# Mutating a nanobody against a DUF6894 protein

The target is the DUF6894 domain-containing protein from Caulobacter flavus.

Target sequence: MCSRLSQELRVALYFFHTETADSLADEDGVELPSCIAACEMAIKVAGELMRDGASTFWATRPWKVTVTDGKGLILLEIEICGYAAPAFPH

Starting nanobody, numbered sequentially along the chain: QVQLVESGGGLVQPGGSLRLSCVASGFSIEVYRMNWFRQAPGKEREFVAGVSAGGGSTYYADSVKGRFTVSRDDAKNTVYLQMNSLKPEDTGVYYCKRKFLSYSKELWGQGTQVTVSS

Every structure and binding effect described here is computed, and none is measured.

## Step 1: R98N

Where would you sort R98N: stronger binder, weaker binder, or no change? Weaker, by prediction.

R98, in the binder's CDR3, only grazes D52 on a target helix, yet with asparagine the nanobody has no reliably modelled placement. Asparagine is shorter and neutral, so it may give up a useful attraction to that aspartate. The starting design remains the incumbent, the best so far.

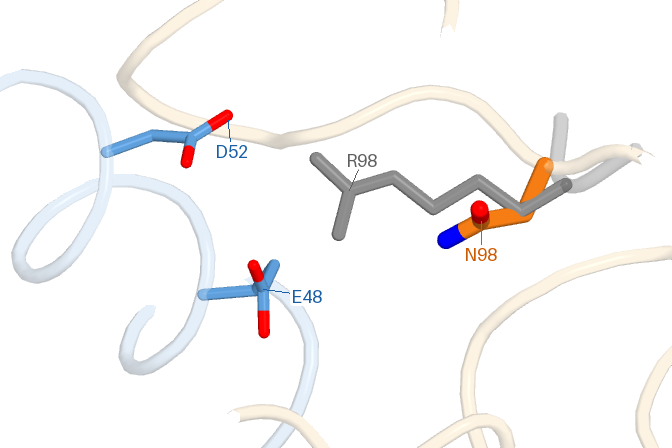
R98N overlaid on the earlier pose near target E48 and D52, with the old side chain gray, the new one orange and target residues blue. In every panel, a dashed line is a polar contact in that particular model; the text counts only contacts that most of the models share.

## Step 2: V31S

Should we worry that V31S might wreck binding? Yes, binding is predicted to worsen.

V31, in CDR1, nestles against the target's helical residues M41, K44, V45 and E48. The serine variant finds no convincing pose. A small hydroxyl side chain is probably a poor partner for methionine, valine and the hydrocarbon stems of the charged residues. Valine stays.

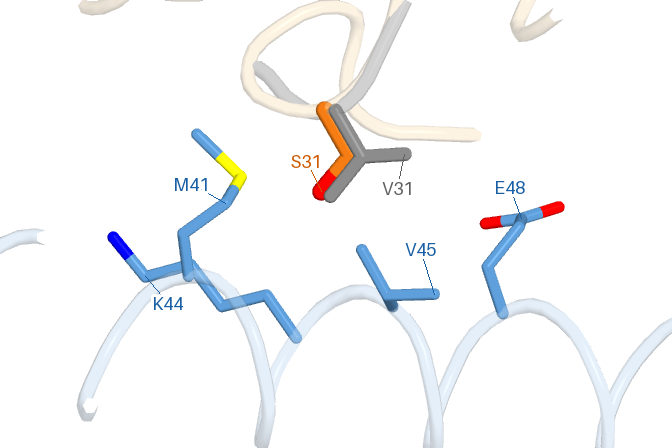
V31S overlaid on the earlier pose, with target M41, K44, V45 and E48.

## Step 3: Y32R

True or false: the Y32R variant would outperform the incumbent? False, it is expected to underperform.

Y32, in CDR1, lies against target E48 and hydrogen bonds to it. Arginine looks like a natural partner for glutamate, but it leaves the binding mode uncertain. The ring's flat, rigid surface may matter more than an opposite charge, and tyrosine is kept.

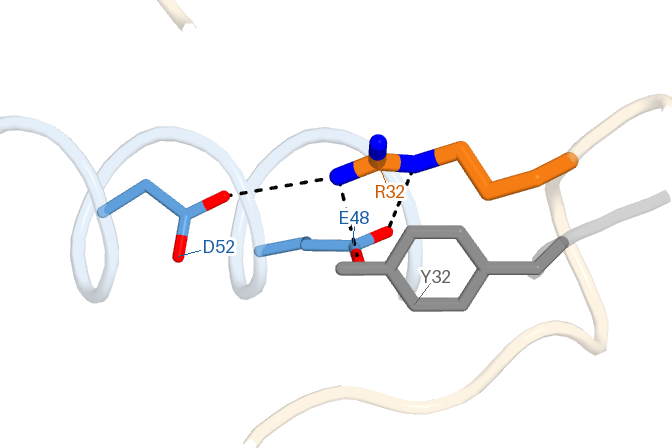
Y32R with target E48 and D52.

## Step 4: S28E

Does S28E make a stronger binder, a weaker one, or no difference? Essentially no difference is predicted.

S28, in CDR1, has no consistent target contact, and glutamate there merely brushes target E48. Elsewhere, binder S57 loses its hydrogen bond to target E31, binder S102 loses its bond to the backbone of target A25, and binder Y103 leaves target L49. The contacts do not explain why these losses cost so little. The mutation is not carried forward.

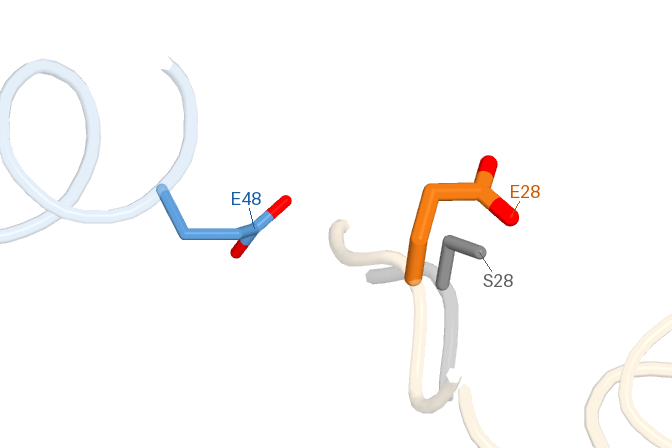
S28E with target E48.

## Step 5: K99F

Is there reason to fear that K99F harms binding? Yes, the modelled binding weakens.

K99, in CDR3, forms a salt bridge with D28 in an acidic target loop. Phenylalanine cannot make that pairing, and no dependable complex emerges. The loop likely favors a positive charge over a nonpolar ring, so lysine remains.

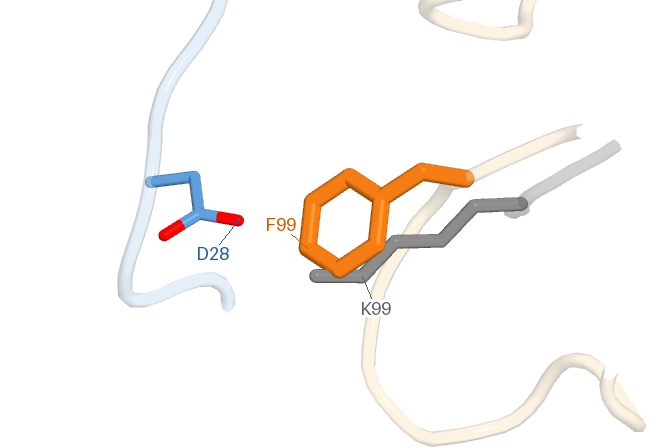
K99F with target D28.

## Step 6: A53G

True or false: A53G would bind better than the incumbent? False, it is predicted to bind less well.

The methyl group of A53, in CDR2, rests on V30 in a target strand. With glycine, the nanobody cannot be placed with confidence. Losing the nonpolar contact could be responsible, as could a more flexible loop. The incumbent is unchanged.

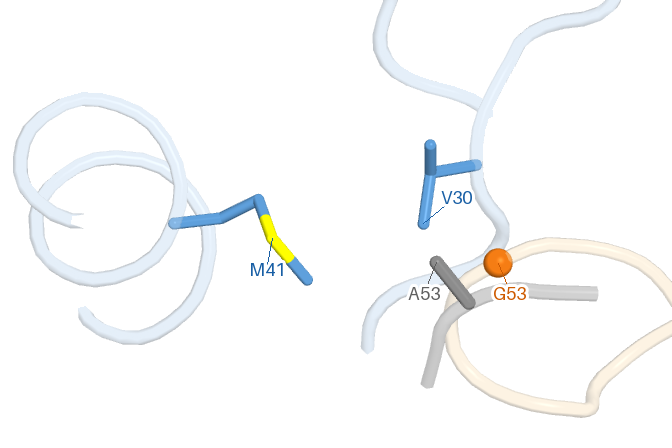
A53G with target V30 and M41.

## Step 7: Y32K

Which bin takes Y32K: stronger, weaker, or unchanged? Weaker, according to the prediction.

Binder Y32 again gives up its packing and hydrogen bond with target E48, and again no clear pose results. Both lysine and arginine fall short, which strengthens the inference that positive charge cannot replace the ring and its hydroxyl. Tyrosine stays.

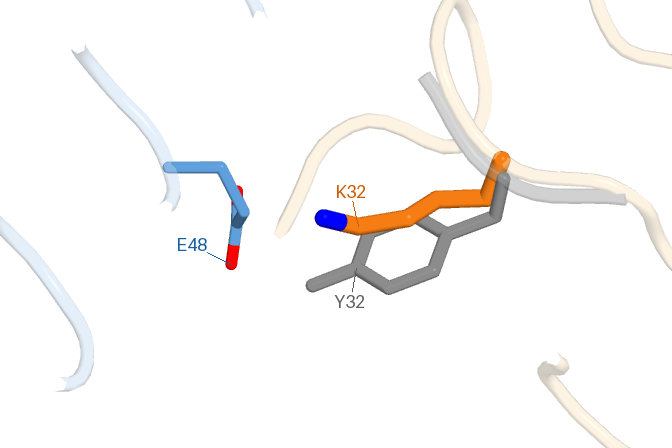
Y32K overlaid on the earlier pose, with target E48.

## Step 8: A53P

Should we worry that A53P spoils binding? No, it is predicted to enhance it.

Proline rests on target V30 just as alanine does, while binder Y103 loses its packing against target L49. No new contact accounts for the gain. Proline's ring may preserve the nonpolar touch while holding CDR2 in a suitable shape, which would also fit the result with flexible glycine. The A53P variant becomes the incumbent.

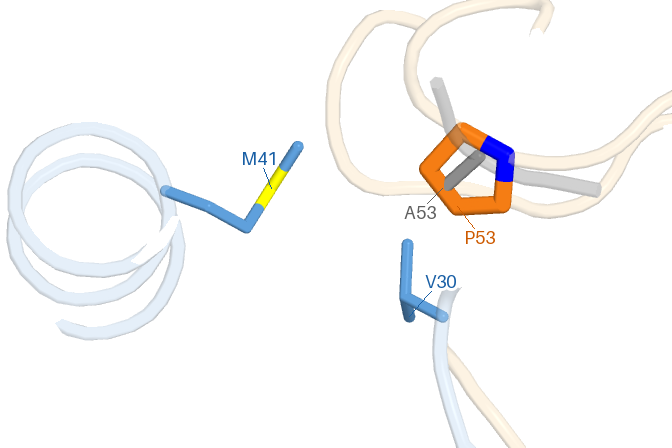
A53P with target V30 and M41.

## Step 9: Y103R

True or false: adding Y103R would beat the new incumbent? True, its computed binding is stronger.

Y103, in CDR3, leans on L24 in a target loop. Arginine keeps that contact and adds a hydrogen bond to target T18 and a salt bridge with target D22. Its long stem apparently serves the leucine while its charged tip reaches polar neighbors. The incumbent is now A53P+Y103R.

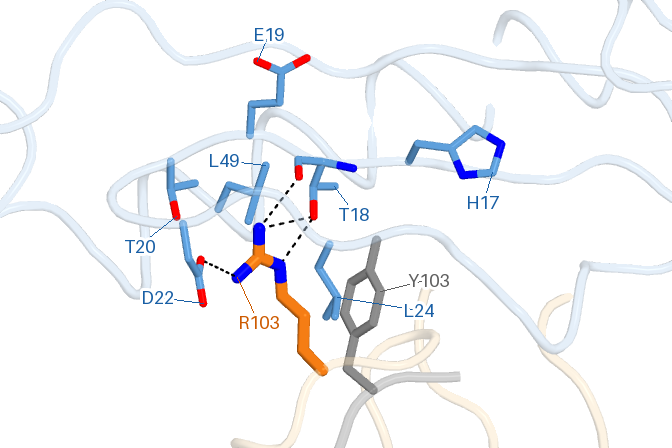
Y103R with nearby target residues, including T18, D22 and L24.

## Step 10: S57T

Is S57T stronger, weaker, or about the same? About the same, in the prediction.

S57, in CDR2, hydrogen bonds to E31 on a target strand, and threonine does likewise. The hydroxyl survives, and the extra methyl seems to add nothing. The incumbent keeps serine.

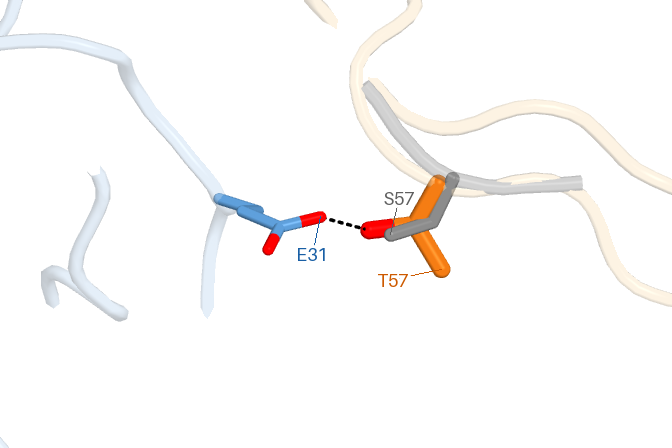
S57T with target E31.

## Step 11: P53S

Should P53S make us nervous about binding? Yes, binding is predicted to become far weaker.

Serine replaces the binder's nonpolar ring beside target V30, and the pose becomes unreliable. Alongside alanine and glycine, this suggests that the position benefits from nonpolar contact and a restrained backbone, and serine offers little of either. Proline is retained.

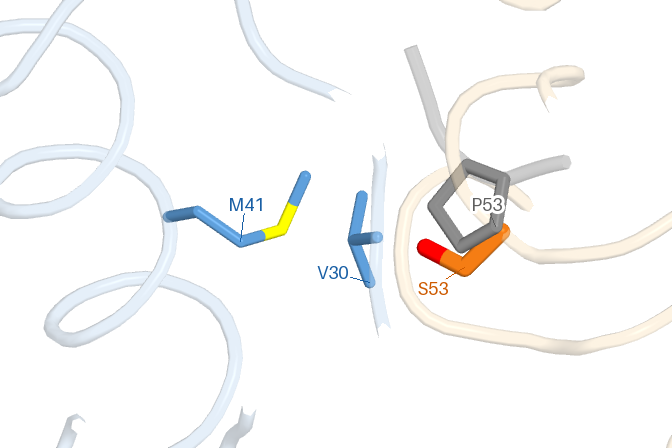
P53S with target V30 and M41.

## Step 12: L101E

True or false: L101E would outdo the incumbent? False, it is expected to fall far behind.

L101, in CDR3, sits against the aromatic ring of target F16. The glutamate variant has no trustworthy placement. Burying a charge beside that ring is probably costly, and the target's nearby D26 and D28 may repel it too. Leucine stays.

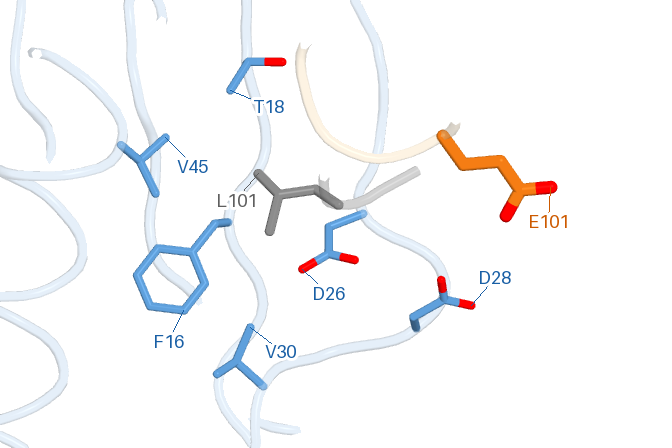
L101E overlaid on the earlier pose, with target residues including F16, D26 and D28.

## Step 13: S57K

How would you file S57K: stronger, weaker, or no change? Under weaker predicted binding.

The hydrogen bond from binder S57 to target E31 gives way to a glancing contact, and binder K105 loses a salt bridge that it makes with target D52 in the incumbent. Since threonine is tolerated, a short hydroxyl side chain seems to fit where a long, positive one does not. The mutation is dropped.

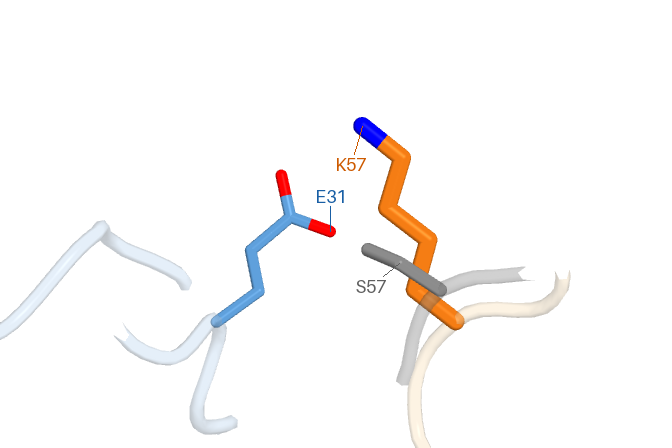
S57K with target E31.

## Step 14: R103P

Need we worry that R103P damages binding? Yes, the predicted loss is large.

Proline still touches target L24, but the hydrogen bond to target T18 and the salt bridge with target D22 disappear. Binder S102 also loses a hydrogen bond to the backbone of target E27. Proline, like the original tyrosine, lacks arginine's charged tip, and it may also distort CDR3. Arginine remains.

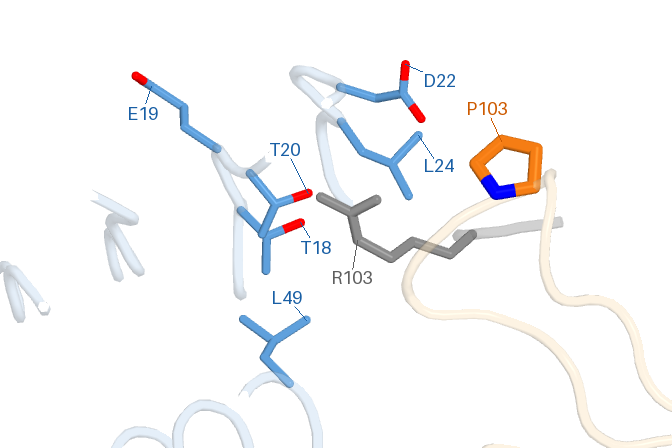
R103P with nearby target residues, including T18, D22 and L24.

## Step 15: V31S

True or false: V31S, now made on A53P+Y103R, would outperform the incumbent? False, it is predicted to underperform by a wide margin.

Binder V31 still fits against target M41, K44, V45 and E48, and serine once more leaves the complex without a settled arrangement. The gains in CDR2 and CDR3 apparently cannot replace this CDR1 packing. Valine is kept.

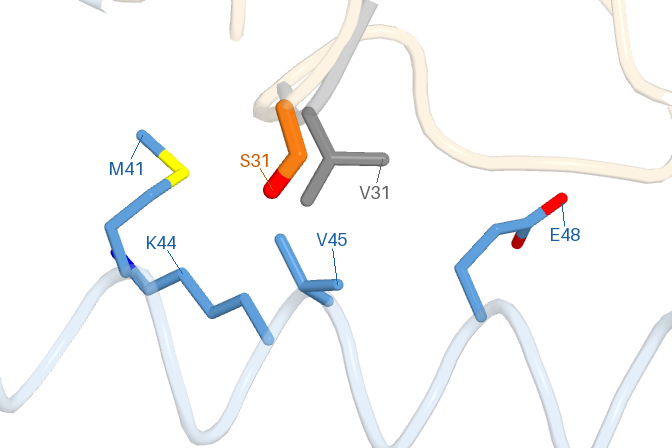
V31S overlaid on the A53P+Y103R pose, with target M41, K44, V45 and E48.

## Step 16: F100R

Where does F100R belong: stronger binder, weaker binder, or no change? It is predicted to be a far stronger binder.

F100, in CDR3, presses on the target's helical V45, E48 and L49, whereas arginine lies against target L24 in a loop. New salt bridges appear elsewhere, joining binder R33, R98 and K99 to target D28, D52 and D26, respectively. Meanwhile, binder L101 leaves target F16, binder S102 loses its hydrogen bond to the backbone of target E27, and binder R103 loses its bond to target T18.

The new arginine makes no salt bridge itself. The benefit may therefore be indirect, with the interface shifting so that other positive side chains meet the acidic surface. This mutation is carried forward.

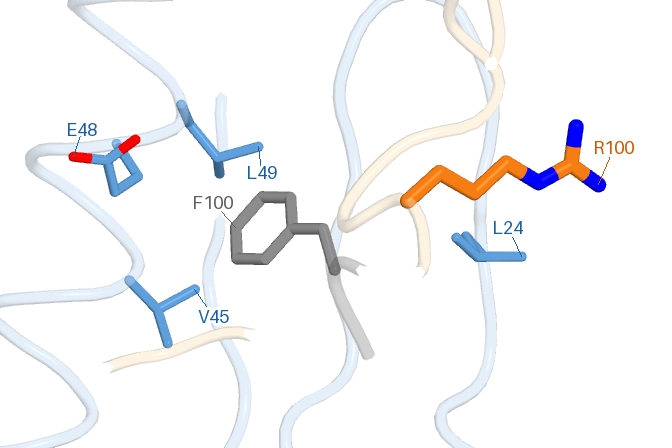
F100R with target L24, V45, E48 and L49.

## The resulting design: A53P+F100R+Y103R

The best design overall is A53P+F100R+Y103R. It is predicted to bind far better than the starting nanobody, and its interface is modelled with confidence.

Final sequence: QVQLVESGGGLVQPGGSLRLSCVASGFSIEVYRMNWFRQAPGKEREFVAGVSPGGGSTYYADSVKGRFTVSRDDAKNTVYLQMNSLKPEDTGVYYCKRKRLSRSKELWGQGTQVTVSS

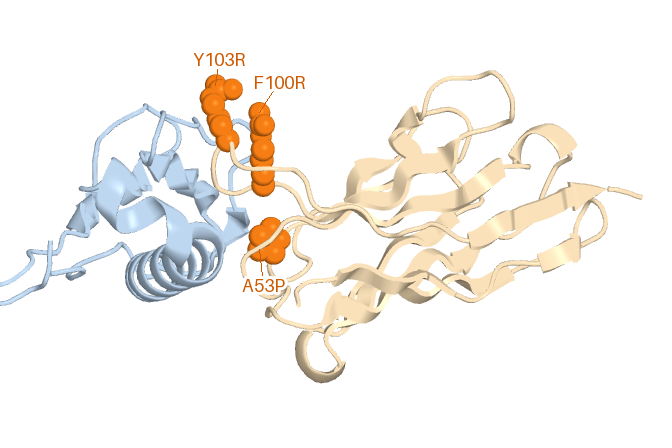
The whole final complex, with the target pale blue, the binder pale orange and the side chains of A53P+F100R+Y103R as orange spheres.

## What does this target want from a binder?

On the target's helical surface, the predictions favor close packing by CDR1: nonpolar V31 against target M41, K44 and E48, and the ring and hydroxyl of binder Y32 against target E48. Binder E30 pairs with target K44, although no step tests it. In CDR2, proline is the best residue tried at position 53, facing target V30. Serine or threonine suits binder position 57, though its hydrogen bond is not among the final contacts.

Toward the target's acidic residues, the predictions favor long, positive side chains. Binder K99 pairs with target D26 and D28, binder R33 with target D28, and binder R98 with target D52, despite the like charge of target R51 nearby. Arginine is also favored at binder positions 100 and 103, both resting on target L24, with the latter touching target D22 and bonding to the backbone of target S23. Leucine is preferred to glutamate at binder position 101, which ends with a backbone hydrogen bond to target T18.

The binder changes to avoid, by these predictions, are serine at 31, glycine or serine at 53, asparagine at 98, phenylalanine at 99, glutamate at 101 and proline at 103. Positive charge also needs the right location: at binder positions 32 and 57, it weakens predicted binding even with a target glutamate close by.